The starting design is a helical minibinder of 92 residues, directed at 2-amino-4-hydroxy-6-hydroxymethyldihydropteridine pyrophosphokinase from a Flavobacteriales bacterium. All structures and binding outcomes described here are computed, and none has been measured.

Target sequence: MHDVFLQLGSNIGDRKKYLDEAVSLITFELGLINNISKVYESTPWGVEGQQKYLNQILQINYKFEPLDLLKSILDIESRMGRKRIEKWGERVIDIDIIFFSNYIIENVDLCIPHRHMHQRNFVLVPLNDIASDYIHPKYKITVKELLYNCKDIESVYEYEL

Starting binder sequence: METLREEFDRLFERAKEFAKEYEGEFSPEVRKDKEAAIAALKELRDGPDAKKIRAEIKKAERIAKNAKNLPAQNLFLMFVYLFRLLLEEAEQ

The predicted pose of the binder on its target:
Amino acid sequence: MHDVFLQLGSNIGDRKKYLDEAVSLITFELGLINNISKVYESTPWGVEGQQKYLNQILQINYKFEPLDLLKSILDIESRMGRKRIEKWGERVIDIDIIFFSNYIIENVDLCIPHRHMHQRNFVLVPLNDIASDYIHPKYKITVKELLYNCKDIESVYEYEL
Amino acid sequence: METLREEFDRLFERAKEFAKEYEGEFSPEVRKDKEAAIAALKELRDGPDAKKIRAEIKKAERIAKNAKNLPAQNLFLMFVYLFRLLLEEAEQ
Repeated sequence: MHDVFLQLGSNIGDRKKYLDEAVSLITFELGLINNISKVYESTPWGVEGQQKYLNQILQINYKFEPLDLLKSILDIESRMGRKRIEKWGERVIDIDIIFFSNYIIENVDLCIPHRHMHQRNFVLVPLNDIASDYIHPKYKITVKELLYNCKDIESVYEYEL
Repeated sequence: METLREEFDRLFERAKEFAKEYEGEFSPEVRKDKEAAIAALKELRDGPDAKKIRAEIKKAERIAKNAKNLPAQNLFLMFVYLFRLLLEEAEQ
């Protein structure tokens, strides 16, 4: 069993509903969610006027390999988009792999840990919620230390239901 | 391509398997709510009623929000999803 952290993001339509649907599909298809962060809202980086993202981190145990997980994630994203095909040509949900155990994978198809996670408050803030002591396998410091060192100017606030 | 009814039937079986696997984690209140939700899913699958389905969604969402442990929260979010599939089909 692998310890996996996923980041969920939605910036279109009923964002909270889409996060909840993604959580449900992840439970159905990938297994029990062992930990779930609070939901946080952020402004898209560098562009005023864009719809704000809701972001959330999930921790799961996963028994297969990173490419199997990527395929499952893409299928979930596709199924969520397919349900809204007539109203949506756009992605209603983004699901990204943040950590996959202590693996380091850096190729064209897959980057684990996520390439830019250490530079993004919208990842680090919710991740710190549930994984503050988790050690980044490349940088060899904790999530808490990554957040402290992060120079991202994007504001990230806890989303009230 | 899987139809909404086929997706419902497949995922409903998975939700019931999940509920059996984590039965020991549930409080008596959660077990009662789980039995009620499963019964409602069966009833509304065979006789869809959009008003009743919407009421079931709100109830399941409240239970998930107030859940004291993650297996209970996960289960009731699975039920919300299943009720939403029934609603989507009923409103096609």

The binder lays helices 1 and 4 against a target helix and the loop and strand that follow it. Binder Leu11, Met78, Tyr81 and Leu82 surround target Phe28, while binder Phe18, Tyr22 and Pro71 cover target Leu32. Binder Asn74 hydrogen-bonds to target Thr27 and the backbone of Ile33. Salt bridges join binder Arg10 and Arg14 to target Glu29, and binder Arg84 to target Glu21. Each trial is compared with the baseline, the best design up to that point.

## Trial 1

Once Phe18Asn is made, the binder is predicted to grip the target more loosely than the baseline does. The helix 1 phenylalanine lies against target Thr27 and Leu32, whereas asparagine finds no lasting partner. Binder Asn74 also loses its hydrogen bond to target Thr27. A small polar amide is probably poor cover for this largely nonpolar patch, and Phe18 stays.

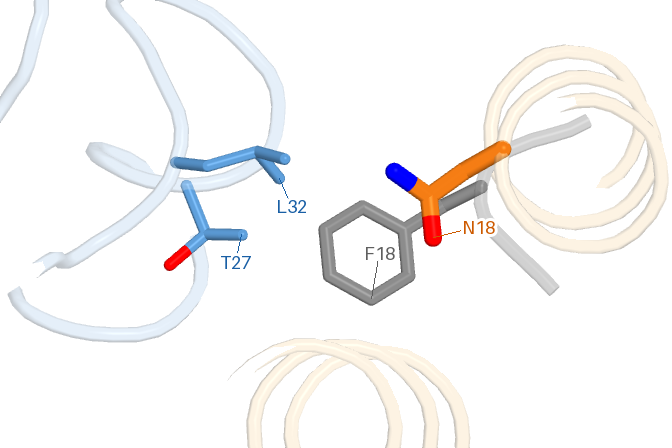
Phe18Asn beside target Thr27 and Leu32, with the old side chain gray, the new one orange and target residues blue. The close-ups each come from a single predicted structure, whose polar contacts are dashed; some don't hold up in repeat predictions, and the text doesn't count them.

## Trial 2

In terms of predicted binding, Ala15Val leaves the binder on par with the baseline. Both side chains only graze target Phe28 from helix 1, so the two extra methyl groups appear to add little. The change is not kept.

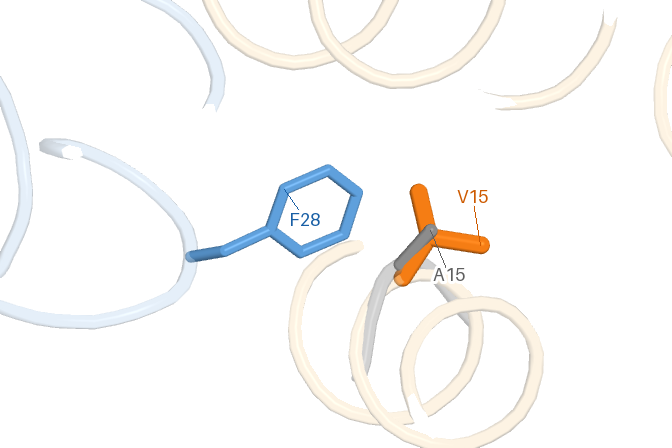
Ala15Val with target Phe28.

## Trial 3

Ala15Leu, compared with the baseline, produces tighter modelled binding. Leucine, like alanine, only brushes target Phe28, and binder Lys65 loses its contact with target Leu161. The contacts do not explain the gain. Leu15 enters the baseline.

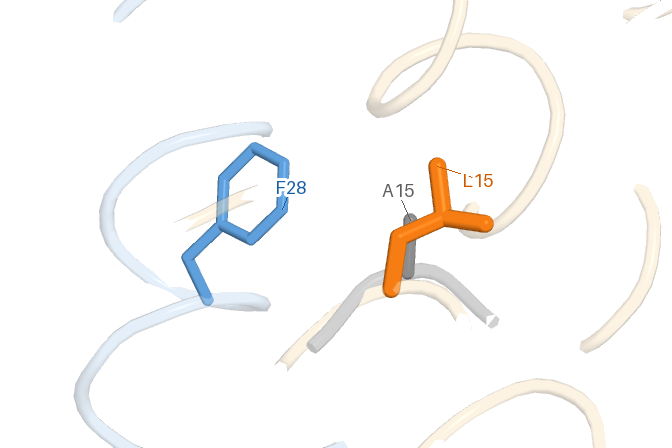
Ala15Leu with target Phe28.

## Trial 4

With Leu70Phe, the binder is expected to hold the target more tightly than the baseline does. This helix 4 position faces the target strand, where leucine touches Asn34 and phenylalanine reaches both Asn34 and Asn35. Binder Asn74 also gains packing against target Ile33. Broader coverage of the strand may account for the improvement, and Phe70 is carried forward.

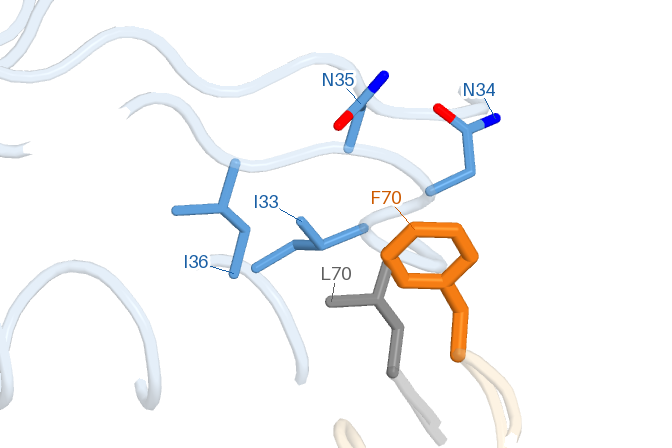
Leu70Phe against target Ile33, Asn34, Asn35 and Ile36.

## Trial 5

For predicted binding, Glu7Tyr puts the binder level with the baseline. The helix 1 glutamate forms salt bridges with target Arg79 and Lys83. Tyrosine instead hydrogen-bonds to Arg79 and rests against it, while binder Glu88 takes up a salt bridge with target Lys83. The exchanges seem to balance, and Glu7 stays.

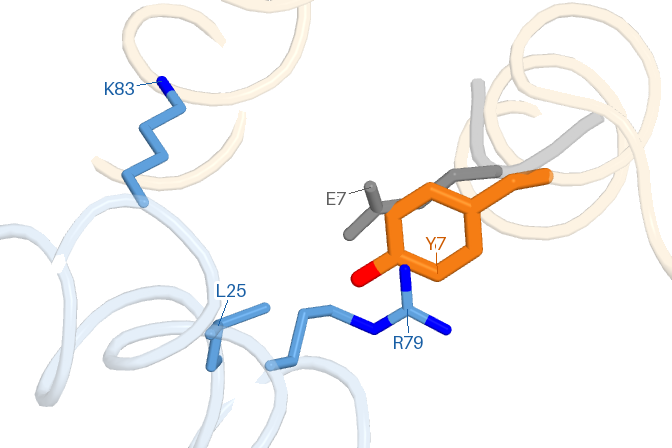
Glu7Tyr near target Leu25, Arg79 and Lys83.

## Trial 6

Gly47Asp + Phe70Leu + Gln73Glu gives looser computed binding than the baseline. Binder position 47, in a loop, makes no consistent target contact as either residue. On helix 4, Leu70 keeps target Asn34 but gives up Asn35, and Glu73 loses the glutamine's faint contact with target Ile36. Reduced coverage of the strand is a plausible cause, but the three effects cannot be separated. None of the changes is kept.

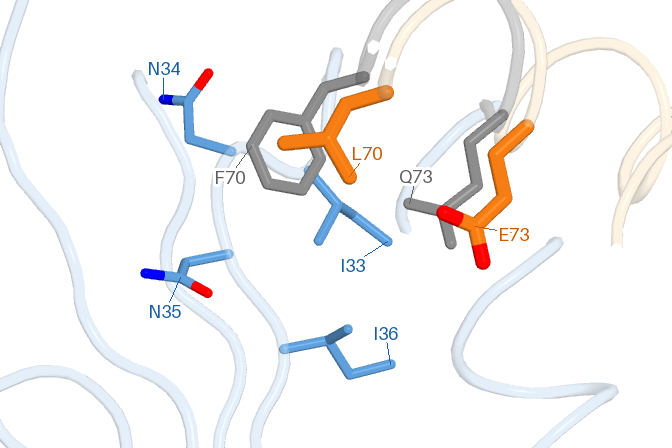
Phe70Leu + Gln73Glu beside target Ile33, Asn34, Asn35 and Ile36.

## Trial 7

Once Leu11Ile + Pro71Lys + Leu77Tyr is introduced, the predicted grip is far looser than the baseline's. In the baseline, binder Leu11 sits against target Phe28, Pro71 skims target Leu32, and Leu77 has a backbone hydrogen bond with target Ser24. The variant cannot be placed reliably on the target, so its contacts are unknown. Branching at position 11 or bulk at 77 might disturb the fit, but no single change can be blamed. The set is discarded.

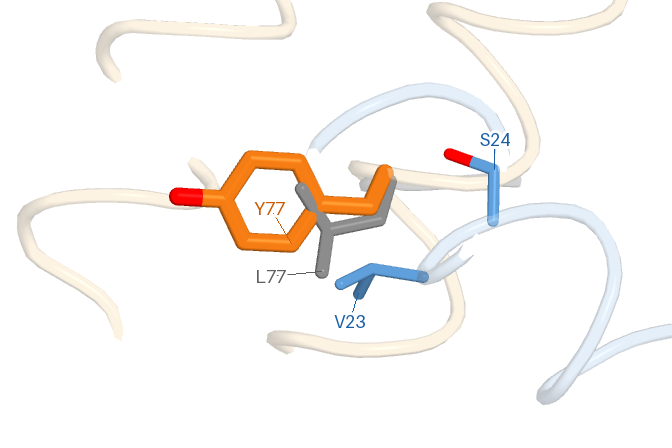
Leu77Tyr near target Val23 and Ser24, with the variant overlaid on the earlier design's pose.

## Trial 8

In terms of modelled binding, Glu35Asp + Phe70Leu + Asn74Gln makes the binder superior to the baseline. Binder position 35, on helix 2, has no regular target contact before or after. On helix 4, Gln74 preserves the hydrogen bonds to target Thr27 and the Ile33 backbone but stops packing against Leu32. Leu70 now spans target Asn34, Asn35 and Ile36. Binder Leu77 trades its hydrogen bond with target Ser24 for packing on Asp20 and Val23.

The longer amide may let helix 4 settle differently, which would explain why leucine at 70 reaches further here than in trial 6. No change is tested alone, however, so the credit belongs to the set. All three enter the baseline.

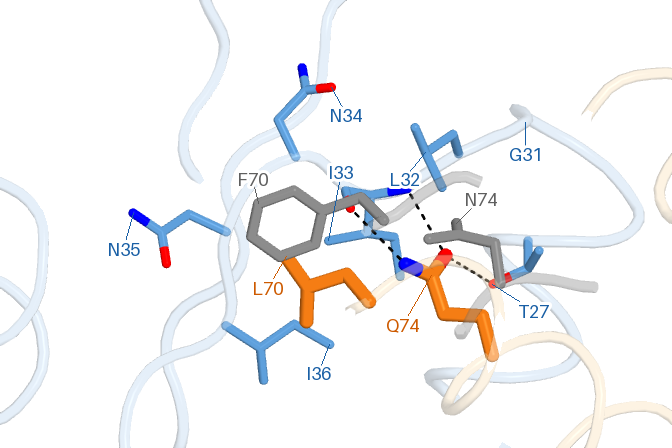
Asn74Gln + Phe70Leu with target Thr27 and the stretch from Gly31 to Ile36.

## Trial 9

Gln73Met produces predicted binding equivalent to the baseline's. From helix 4, glutamine grazes target Ile36, and methionine grazes both Val23 and Ile36. A nonpolar side chain suits these neighbors, but the contact is probably too slight to matter. Gln73 stays.

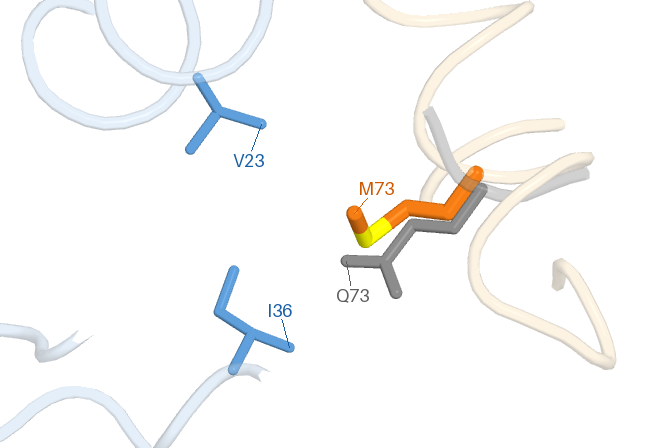
Gln73Met near target Val23 and Ile36.

## Trial 10

With Pro71Ile in place, the binder is expected to grip about as tightly as the baseline does. Both residues lean on target Leu32 from helix 4, suggesting that this contact does not depend on the proline ring. Pro71 is retained.

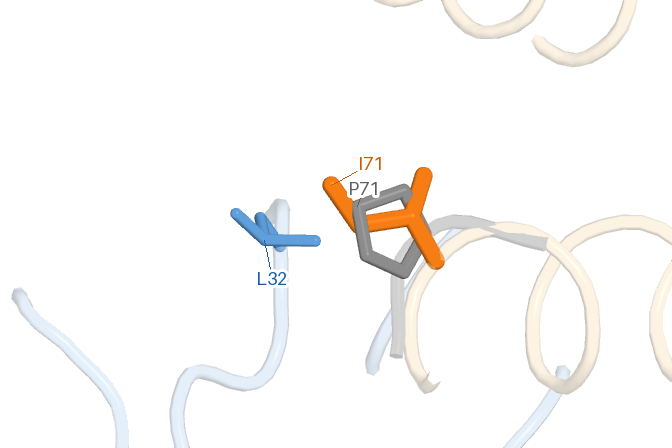
Pro71Ile against target Leu32.

## Trial 11

As far as computed binding goes, Glu25Tyr + Ile53Leu + Pro71Ile leaves the binder on par with the baseline. Binder positions 25 (helix 1) and 53 (helix 3) engage the target in neither form, and Ile71 again meets target Leu32. The two additions thus make no evident difference to the result of trial 10, and the set is not kept.

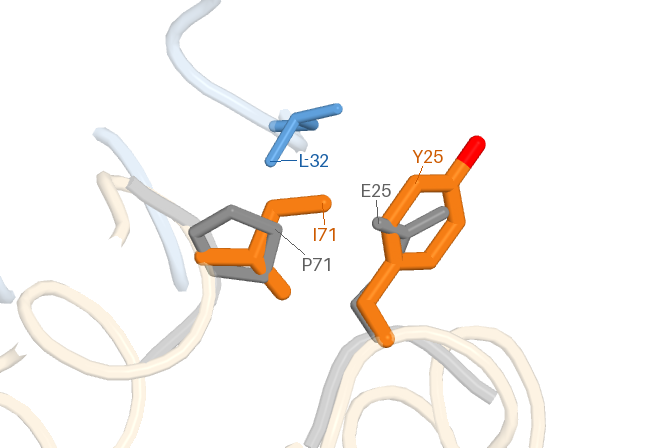
Pro71Ile + Glu25Tyr with target Leu32.

## Trial 12

Tyr22Phe, set against the baseline, yields equivalent modelled binding. Either ring on helix 1 packs against target Leu32, so the hydroxyl appears dispensable at this nonpolar contact. Tyr22 stays.

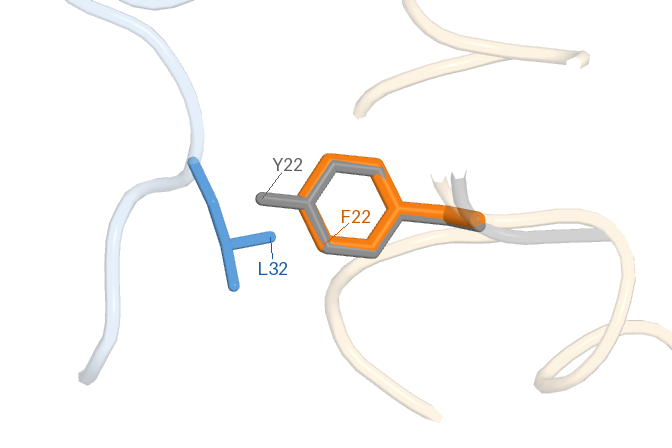
Tyr22Phe against target Leu32.

## Trial 13

Once Leu15Gly is made, the binder is predicted to hold the target about as firmly as the baseline does. Position 15 remains at the fringe of target Phe28, and binder Met78 gains a contact with target Ser24. That the side chain can be removed here argues against direct packing as the source of the gain in trial 3, although the baseline has since changed. Leu15 is retained.

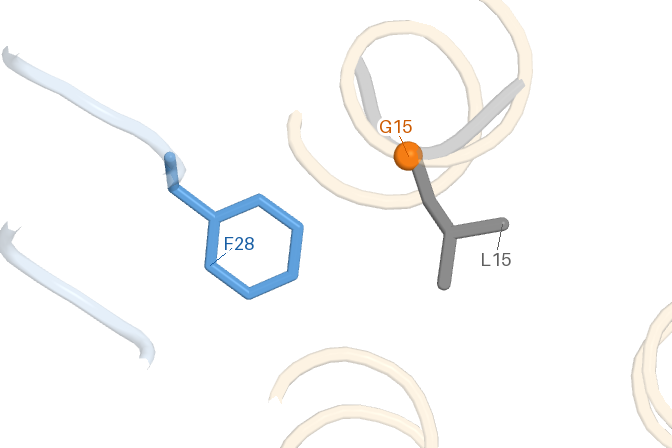
Leu15Gly with target Phe28.

## Trial 14

In terms of predicted binding, Glu7Gln + Arg14Val + Leu70Trp makes the binder far inferior to the baseline. On helix 1, Gln7 loses the salt bridges to target Arg79 and Lys83. Val14 still touches target Phe28 but cannot pair with Glu29. On helix 4, Trp70 adds target Ile33 to its strand contacts, while binder Tyr22 and Pro71 no longer pack against target Leu32.

Losing both sets of salt bridges may be costly, and the large indole may shift the binder, but the trial does not distinguish these causes. Trial 5 suggests that the charge at position 7 is replaceable, at least when other contacts compensate. The set is discarded.

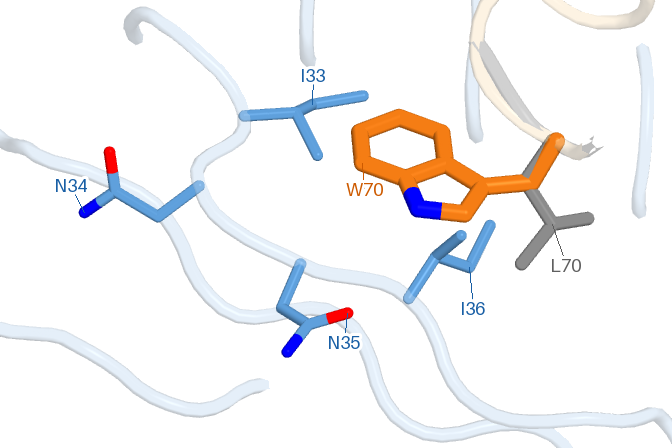
Leu70Trp against target Ile33, Asn34, Asn35 and Ile36, with the old binder overlaid on the new pose.

## Trial 15

Tyr22Val + Tyr81Trp + Arg84Trp produces computed binding comparable to the baseline's. Val22 on helix 1 keeps only a light touch on target Leu32. On helix 4, Trp81 retains the tyrosine's contacts with target Glu21, Leu25 and Phe28 and adds Lys83. Trp84 removes a positive charge beside target Lys17, but merely brushes Lys17 and Lys83 where arginine packed against Lys17. Gains and losses may cancel, and the baseline is unchanged.

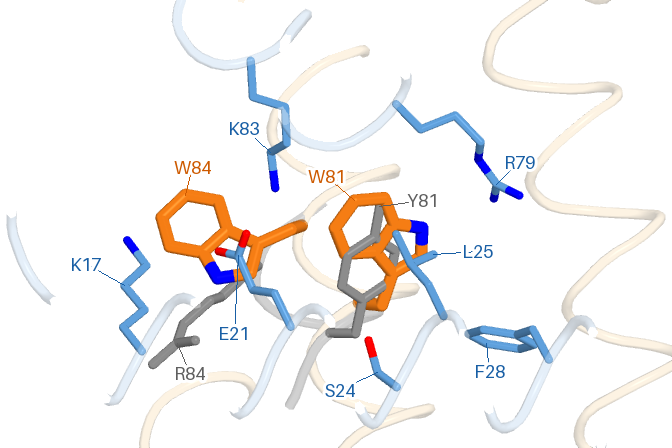
Tyr81Trp + Arg84Trp among target Lys17, Glu21, Ser24, Leu25, Phe28, Arg79 and Lys83.

## Trial 16

With Pro71Lys, the expected grip is about as tight as the baseline's. Lysine maintains the contact with target Leu32, presumably through its methylene groups, and binder Arg14 gains a hydrogen bond to the backbone of target Phe28. This tolerance points toward Leu11Ile, Leu77Tyr or the combination as the problem in trial 7, though that trial used an earlier baseline. Pro71 stays.

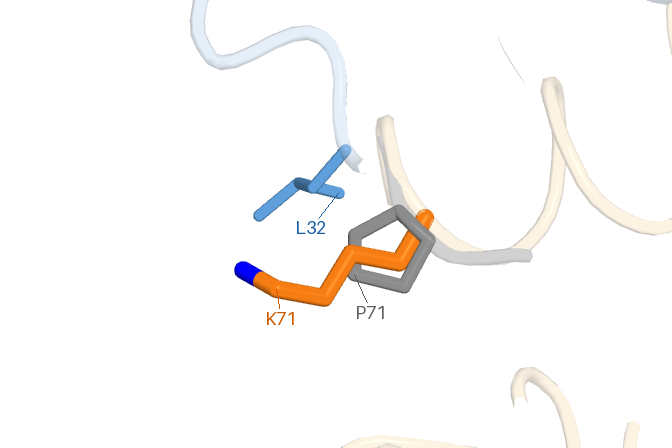
Pro71Lys against target Leu32.

## Final design

The best design is the one from trial 8. It differs from the start by Ala15Leu + Glu35Asp + Asn74Gln, position 70 having returned to leucine. Its predicted binding is far better than the starting design's, and its interface is modelled with confidence.

Final binder sequence: METLREEFDRLFERLKEFAKEYEGEFSPEVRKDKDAAIAALKELRDGPDAKKIRAEIKKAERIAKNAKNLPAQQLFLMFVYLFRLLLEEAEQ

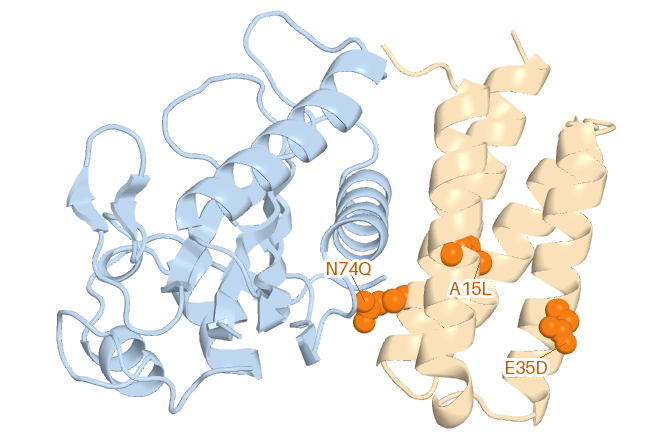
The final complex, with the target pale blue, the binder pale orange and side chains that differ from the start as orange spheres.

## What the target wants

The predictions favor nonpolar cover for target Phe28, from binder Leu11, Met78, Tyr81 and Leu82, and for target Thr27 and Leu32, from binder Phe18. They favor an amide at binder position 74 that hydrogen-bonds to target Thr27 and the Ile33 backbone, with glutamine in the best combination. Binder position 70 suits a hydrophobic residue lying along the target strand: phenylalanine alongside Asn74, or leucine alongside Gln74. Binder Leu77 extends the packing to target Asp20 and Val23.

Around this core, the best design pairs binder Arg10 and Arg14 with target Glu29, and binder Glu7 with target Arg79 and Lys83. Binder positions 22, 71 and 73 accept some variety without predicted gain. Leucine at 15 helps in one comparison, for no evident reason.

The clearest thing to avoid is a small polar residue at binder position 18. The largest predicted losses come from Leu11Ile + Pro71Lys + Leu77Tyr and from Glu7Gln + Arg14Val + Leu70Trp. These argue for caution in reshaping the central packing, or in removing salt bridges while adding bulk at the strand, though neither loss can be assigned to one residue.